The target was protein FAM102A-like, from Bilateria, possibly a single domain of it.

Target sequence: MKKKRFKFQVNFSLEELSSVPFVNGIIFSKVRLLDGGGFSDISTREEVNNHRVKWNTKFCFHCKMSANASTGILDPCMCRVSVRK

Starting nanobody, numbered sequentially along the chain: QVQLQESGGGLEQPGGSLRLSCATSGVGFRVLATGWYRQAPGKQRELVATFYRRGRTSYADFVEGRFTISRDNAKNTVYLQMNGLRPEDTAVYYCHAYVEDLSTGDDYEYWGQGTQVTVSS

All structures were computed, and the effect of each sequence change was inferred from the modelled interface rather than measured.

## Variant 1: L32Y

L32Y, in the binder's CDR1, improved predicted binding and gave the first new working design. Leu32 had rested only on target Ile42. The larger tyrosine also reached target Lys30, Ser40 and Asp41 and hydrogen-bonded to Ser40. This wider coverage apparently outweighed the polar contacts lost by binder Arg30, Arg56 and Glu100.

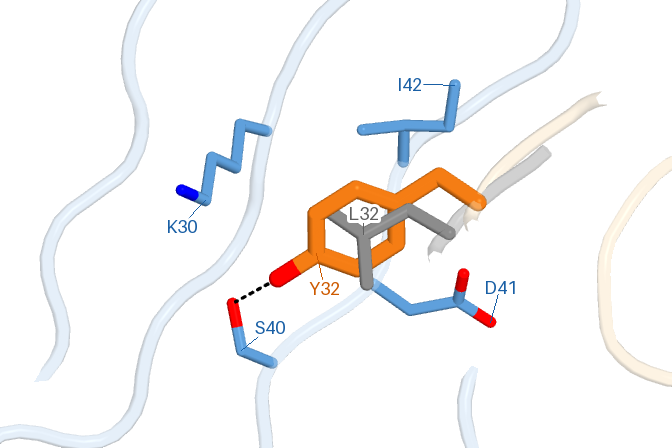
L32Y beside target Lys30, Ser40, Asp41 and Ile42, with the old side chain gray, the new one orange and target residues blue. These views use one predicted model apiece and draw its polar contacts as dashes; the discussion ignores those that don't recur across predictions.

## Variant 2: G105H/E109D

The CDR3 pair G105H/E109D was computed to be favorable, and both substitutions were kept. Gly105 had only grazed target Lys30, whereas histidine lay against target Arg32 and hydrogen-bonded to it. Asp109 formed a salt bridge with target Arg45, which Glu109 had scarcely reached in the working design. Either change, or both, could have supplied the gain.

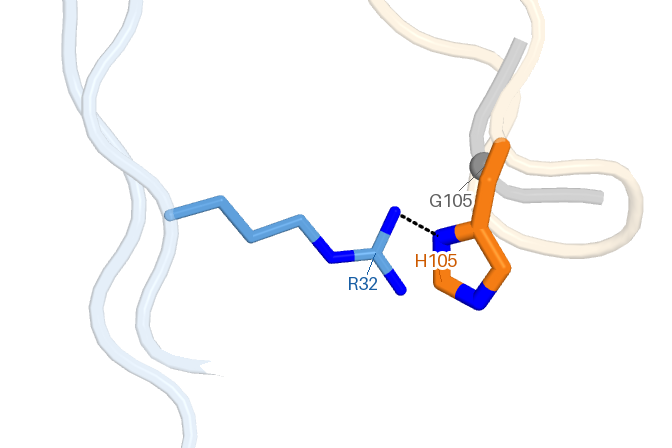
G105H with target Arg32.

## Variant 3: A33Y

With A33Y in CDR1, predicted binding was reduced, so alanine stayed. Ala33 had lightly brushed target Ile42, while tyrosine pressed against target Phe28, Ile42 and Arg45. However, binder Tyr98 lost its contact with Ile42, Asp109 its salt bridge to Arg45, and Arg54 its contact with target Phe39. The ring probably competed for surface that its neighbors already used.

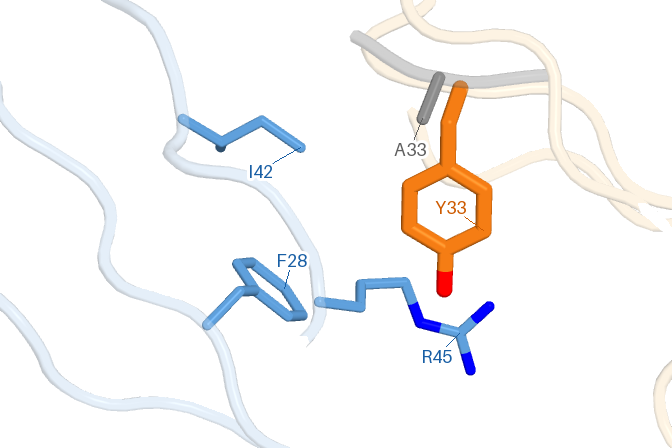
A33Y with target Phe28, Ile42 and Arg45.

## Variant 4: Y32Q/Y52H

Y32Q/Y52H sharply reduced predicted binding and was dropped. In CDR1, Gln32 kept only the contact with target Ile42. In CDR2, Tyr52 had covered target Ile42 and Thr44 and hydrogen-bonded to the Arg45 backbone. Histidine still touched Ile42 but bonded to its backbone and to Asp41 instead. The new hydrogen bonds seemingly could not replace the lost packing, though neither substitution could be blamed alone.

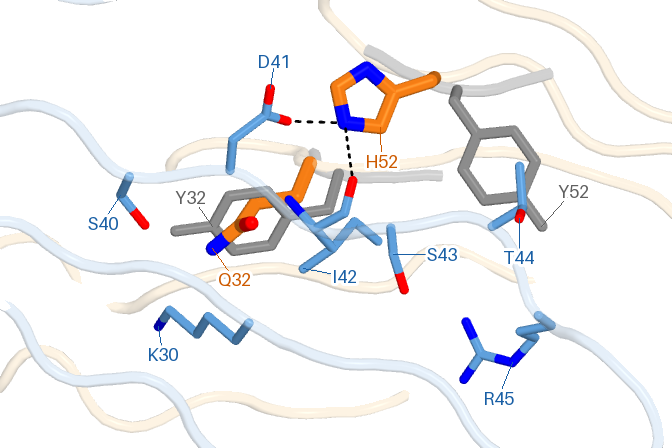
Y32Q/Y52H with target Lys30 and the stretch from Ser40 to Arg45.

## Variant 5: Y32L

Y32L restored the original CDR1 residue and improved predicted binding, leaving a working design with only G105H/E109D. Leucine again touched just target Ile42, and binder Asp109 lost its salt bridge. Meanwhile, binder Arg30 regained its hydrogen bond to the target's Gly38 backbone and settled against Ser40, and binder Glu100 packed against target Lys30. The better residue at position 32 thus appeared to depend on the accompanying CDR3 sequence.

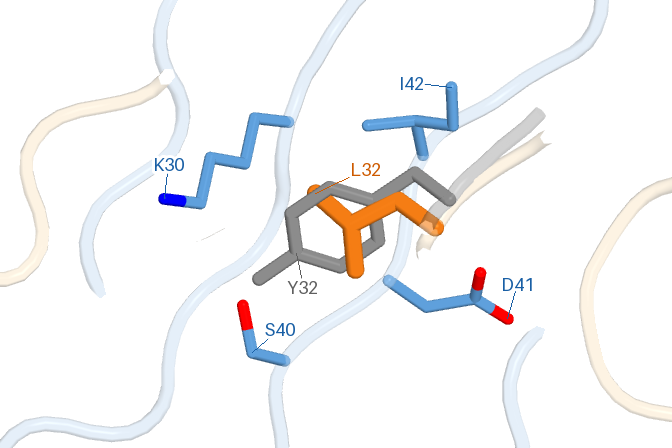
Y32L with target Lys30, Ser40, Asp41 and Ile42.

## Variant 6: Y52Q

Y52Q was computed to be strongly unfavorable, and tyrosine was retained. Glutamine made a hydrogen bond to the target's Ser43 backbone but gave up the packing on Ile42 and Thr44 and the bond to Arg45. A flexible polar side chain was probably a poor replacement for a flat ring where this target strand gives way to a loop.

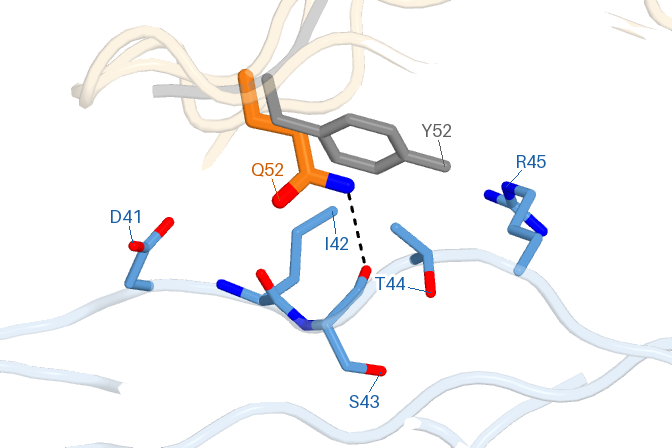
Y52Q with the target stretch from Asp41 to Arg45.

## Variant 7: H105S/D107I

Predicted binding fell steeply with H105S/D107I in CDR3, and the pair was discarded. His105 had engaged target Lys30 and Arg32, and Asp107 had formed salt bridges with target Lys30 and Arg84. The variant could not be placed reliably on the target, so its contacts were unknown. Removing an acid from this basic patch was a plausible cause, but the histidine was lost too.

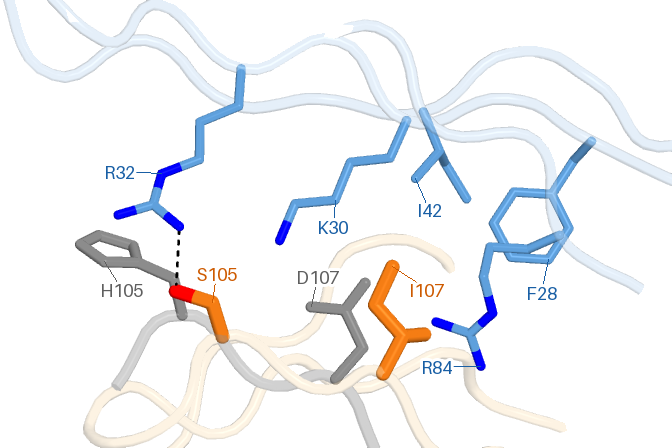
H105S/D107I with target Phe28, Lys30, Arg32, Ile42 and Arg84.

## Variant 8: L32G

L32G reduced predicted binding and was not kept. With no side chain, glycine hardly met target Ile42, where leucine had packed. Binder Arg30 shifted its hydrogen bond from the target's Gly38 backbone to that of Ser40, and binder Tyr98 lost its bond to target Arg84. Some bulk here seemed to help seat the surrounding residues.

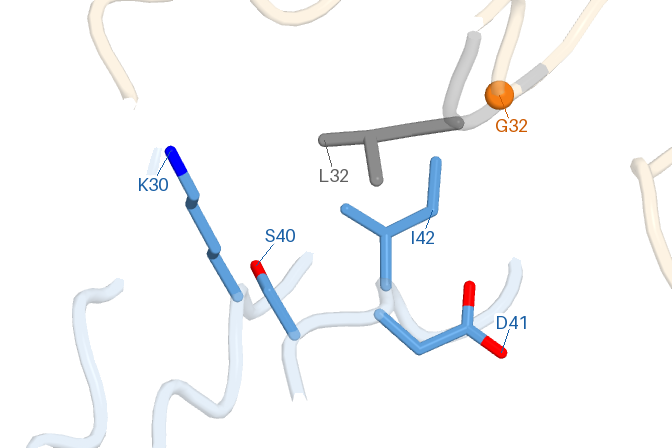
L32G with target Lys30, Ser40, Asp41 and Ile42.

## Variant 9: Y52F

Y52F left predicted binding essentially unchanged, and the working design kept tyrosine. Phenylalanine lacked the hydroxyl and lost the hydrogen bond to the target's Arg45 backbone, yet it covered Ile42, Ser43 and Thr44. Set beside Y52Q, this suggested that the ring mattered more than the hydrogen bond.

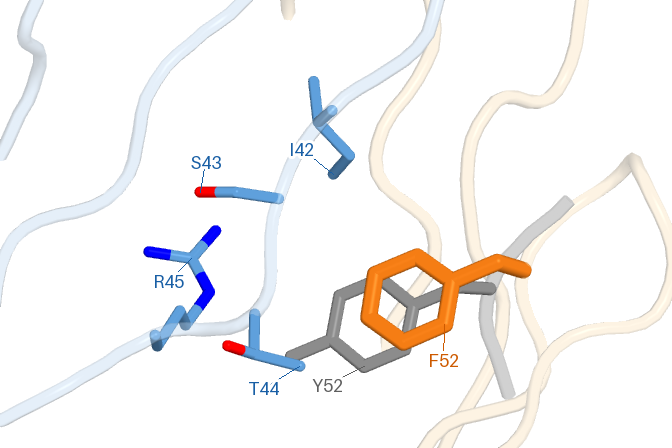
Y52F with target Ile42, Ser43, Thr44 and Arg45.

## Variant 10: E100Q

E100Q in CDR3 caused a large reduction in predicted binding and was rejected. Glu100 had lain against target Lys30, formed a salt bridge with it and hydrogen-bonded to target Ser40. Glutamine, similar in shape but neutral, only skimmed both, and binder Arg30 also lost its contacts. The negative charge was most likely what held this part of the interface together.

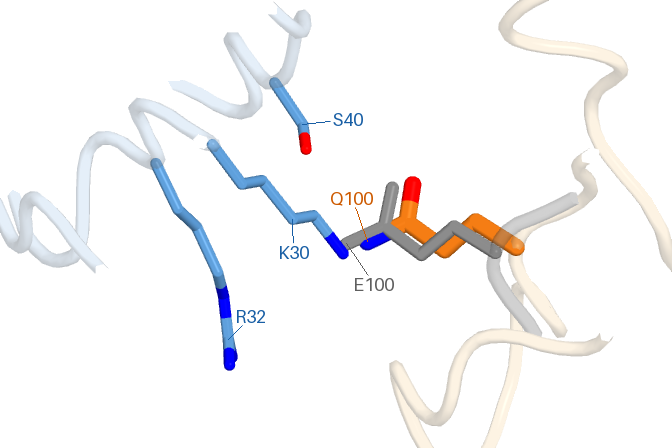
E100Q with target Lys30, Arg32 and Ser40.

## Variant 11: Y98M

Another CDR3 substitution, Y98M, was computed to be highly unfavorable and was set aside. Tyr98 had spanned target Phe28 and Ile42 while hydrogen-bonding to Arg84. Methionine retained only the Phe28 contact. Hydrophobicity alone appeared insufficient at a site that suited a broad ring with a polar tip.

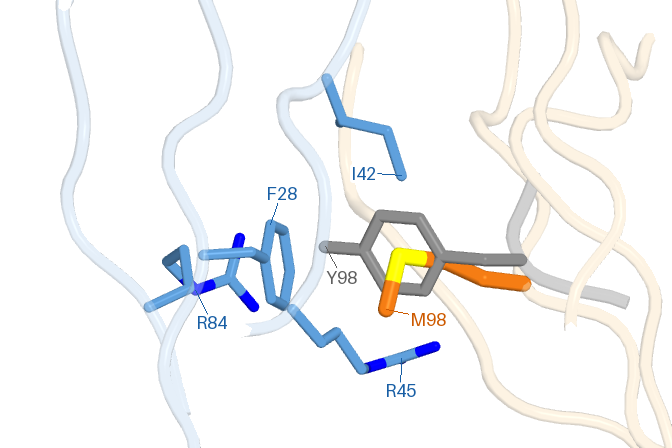
Y98M with target Phe28, Ile42, Arg45 and Arg84.

## Variant 12: Y98R

Predicted binding was also greatly reduced by Y98R, so Tyr98 remained. Arginine likewise kept only the packing on target Phe28, and it brought a positive charge close to target Arg84. Repulsion may have contributed, although methionine had shown that a large loss could occur without it.

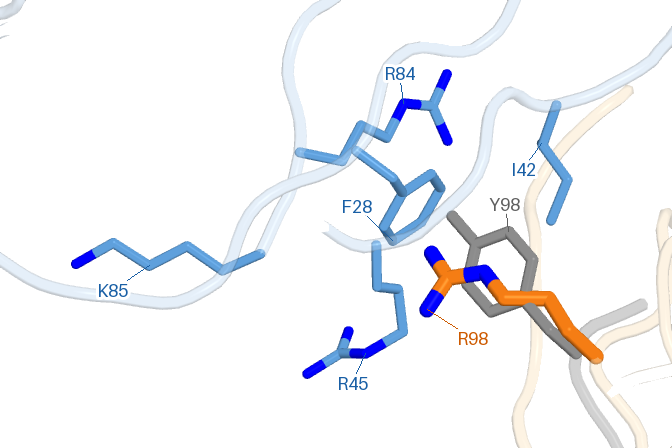
Y98R with target Phe28, Ile42, Arg45, Arg84 and Lys85.

## Variant 13: R30Y

R30Y in CDR1 made no appreciable difference to predicted binding and was not adopted. Binder Arg30 had hydrogen-bonded to the target's Gly38 backbone and leaned on Ser40, whereas tyrosine made no lasting contact. The arginine's interactions therefore seemed dispensable.

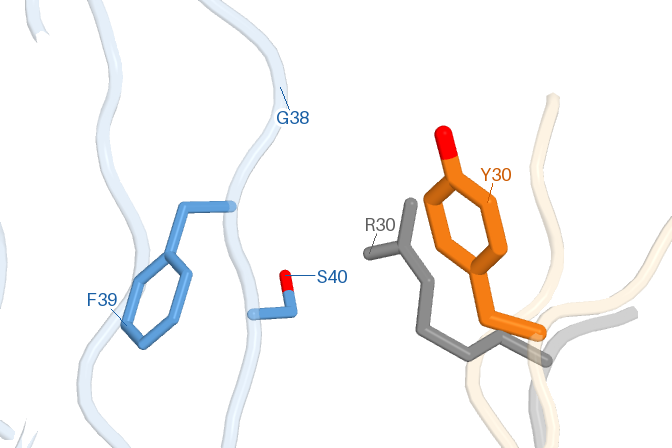
R30Y with target Gly38, Phe39 and Ser40.

## Variant 14: L32G/R56V

L32G/R56V was computed to be unfavorable, and the working design stood. Gly32 lost touch with the target. In CDR2, Arg56 had formed a salt bridge with target Asp41 and a hydrogen bond to the Ile42 backbone, while valine merely brushed Thr44. Binder Arg53 took over the pairing with Asp41. Since L32G alone had already been unfavorable, the cost of R56V remained unclear.

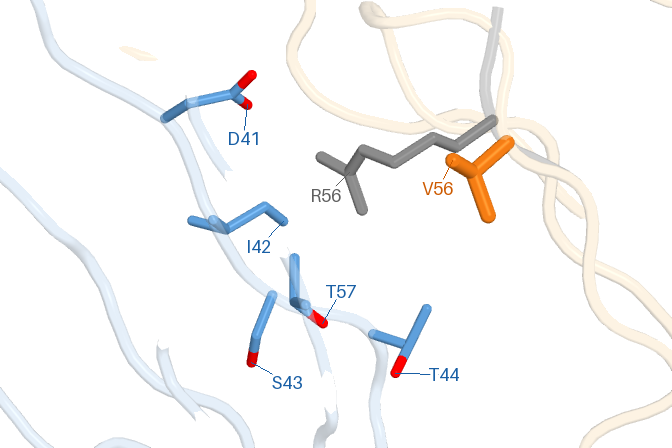
R56V with target Asp41, Ile42, Ser43, Thr44 and Thr57.

## Variant 15: E100K

E100K drastically reduced predicted binding and was dropped. No dependable binding arrangement emerged for this variant. Lysine replaced the acid that had paired with target Lys30 and presumably set like charges against each other. Together with E100Q, this pointed to a need for negative charge here.

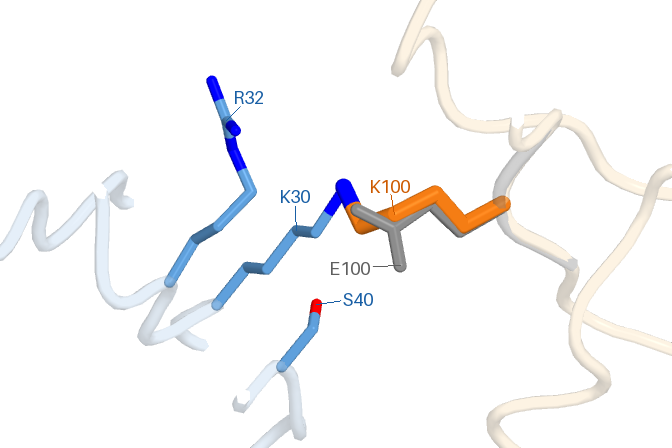
E100K laid onto the earlier design's pose, with target Lys30, Arg32 and Ser40.

## Variant 16: H105D

With H105D, predicted binding was reduced, and histidine stayed. Aspartate formed salt bridges with target Arg32 and Arg80, but histidine's packing on Arg32 and its backbone hydrogen bond to target Lys30 were gone. Binder Glu100 also stopped packing against Lys30. Close fit may have counted for more here than added charge pairing.

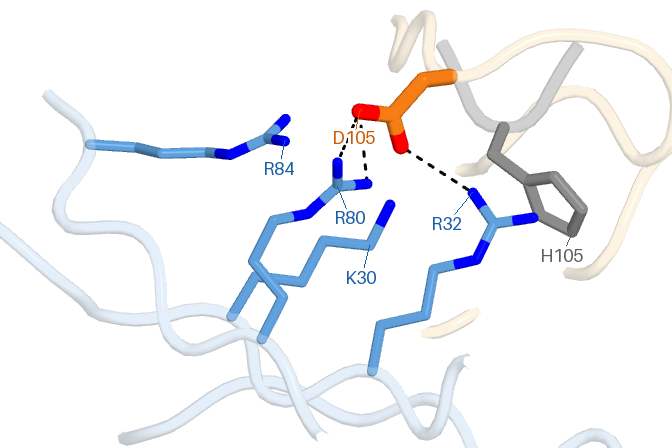
H105D with target Lys30, Arg32, Arg80 and Arg84.

## Variant 17: R54S

R54S in CDR2 improved predicted binding and entered the working design. Arg54 had rested on target Phe39 and formed a salt bridge with Asp41, whereas serine simply hydrogen-bonded to Asp41. Binder Ala33 replaced Leu32 against target Ile42, and Tyr52 lost its bond to the target's Arg45 backbone. The contacts did not clearly explain the gain, though a smaller residue may have let the loops settle better.

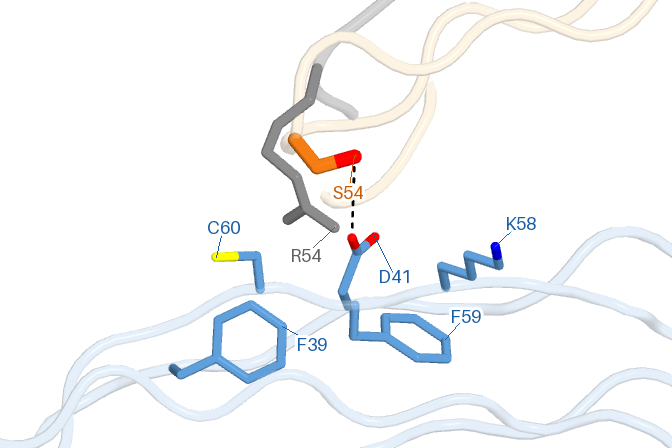
R54S with target Phe39, Asp41, Lys58, Phe59 and Cys60.

## Variant 18: Y52A

Y52A was computed to be very unfavorable and was not retained. Tyrosine had covered target Ile42, Ser43 and Thr44, while alanine made only glancing contact with Asp41. Binder Leu32 returned to Ile42, but this apparently could not make up for the missing ring.

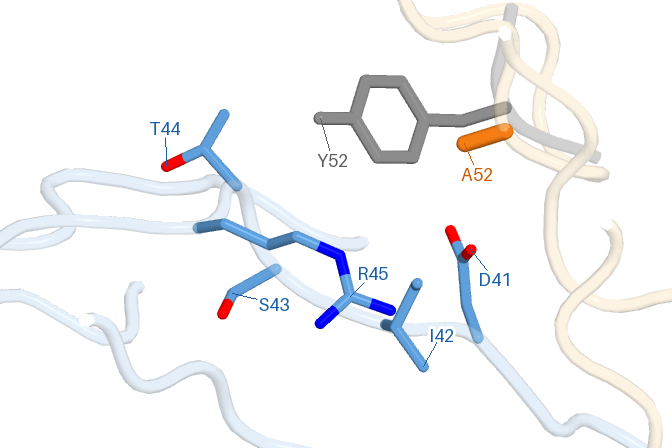
Y52A with the target stretch from Asp41 to Arg45.

## The resulting design

The best design overall was variant 17, carrying R54S/G105H/E109D. Its predicted binding was much improved over the start, with moderate confidence in the modelled interface.

Final sequence: QVQLQESGGGLEQPGGSLRLSCATSGVGFRVLATGWYRQAPGKQRELVATFYRSGRTSYADFVEGRFTISRDNAKNTVYLQMNGLRPEDTAVYYCHAYVEDLSTHDDYDYWGQGTQVTVSS

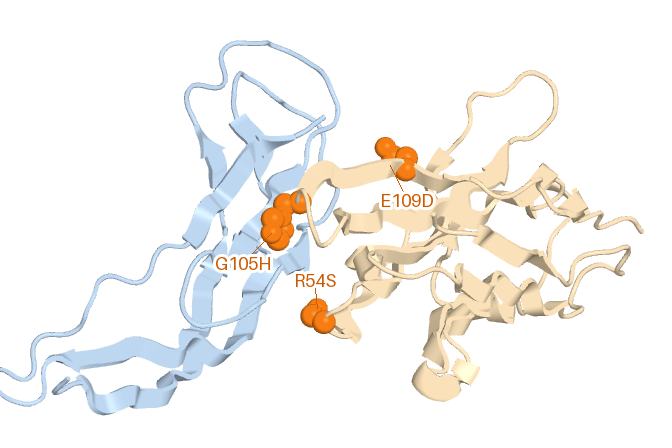
The final complex, with the target pale blue, the binder pale orange and side chains that differ from the start as orange spheres.

The predictions favored aromatic cover around target Ile42 and well-placed acids against the basic residues nearby. Binder position 52 needed a ring over target Ile42 to Thr44, with tyrosine and phenylalanine about equal. Position 98 favored tyrosine, spanning target Phe28 and Ile42 and bonding to Arg84. Position 100 needed an acid facing target Lys30. Asp107 probably served similarly between target Lys30 and Arg84, although it was never changed alone.

Around this core, the predictions preferred binder His105 against target Arg32, a small Ala33, and Ser54 beside target Asp41. Binder position 32 needed some bulk, with leucine preferred once CDR3 had changed, while position 30 tolerated tyrosine. The separate contributions of binder Arg56 and Asp109 remained unresolved.

The changes to avoid, on these predictions, were removing the ring at binder position 52 or 98, neutralizing or reversing Glu100, and placing glycine at 32, tyrosine at 33 or aspartate at 105. Extra contacts, even salt bridges, did not reliably improve predicted binding when they displaced existing ones.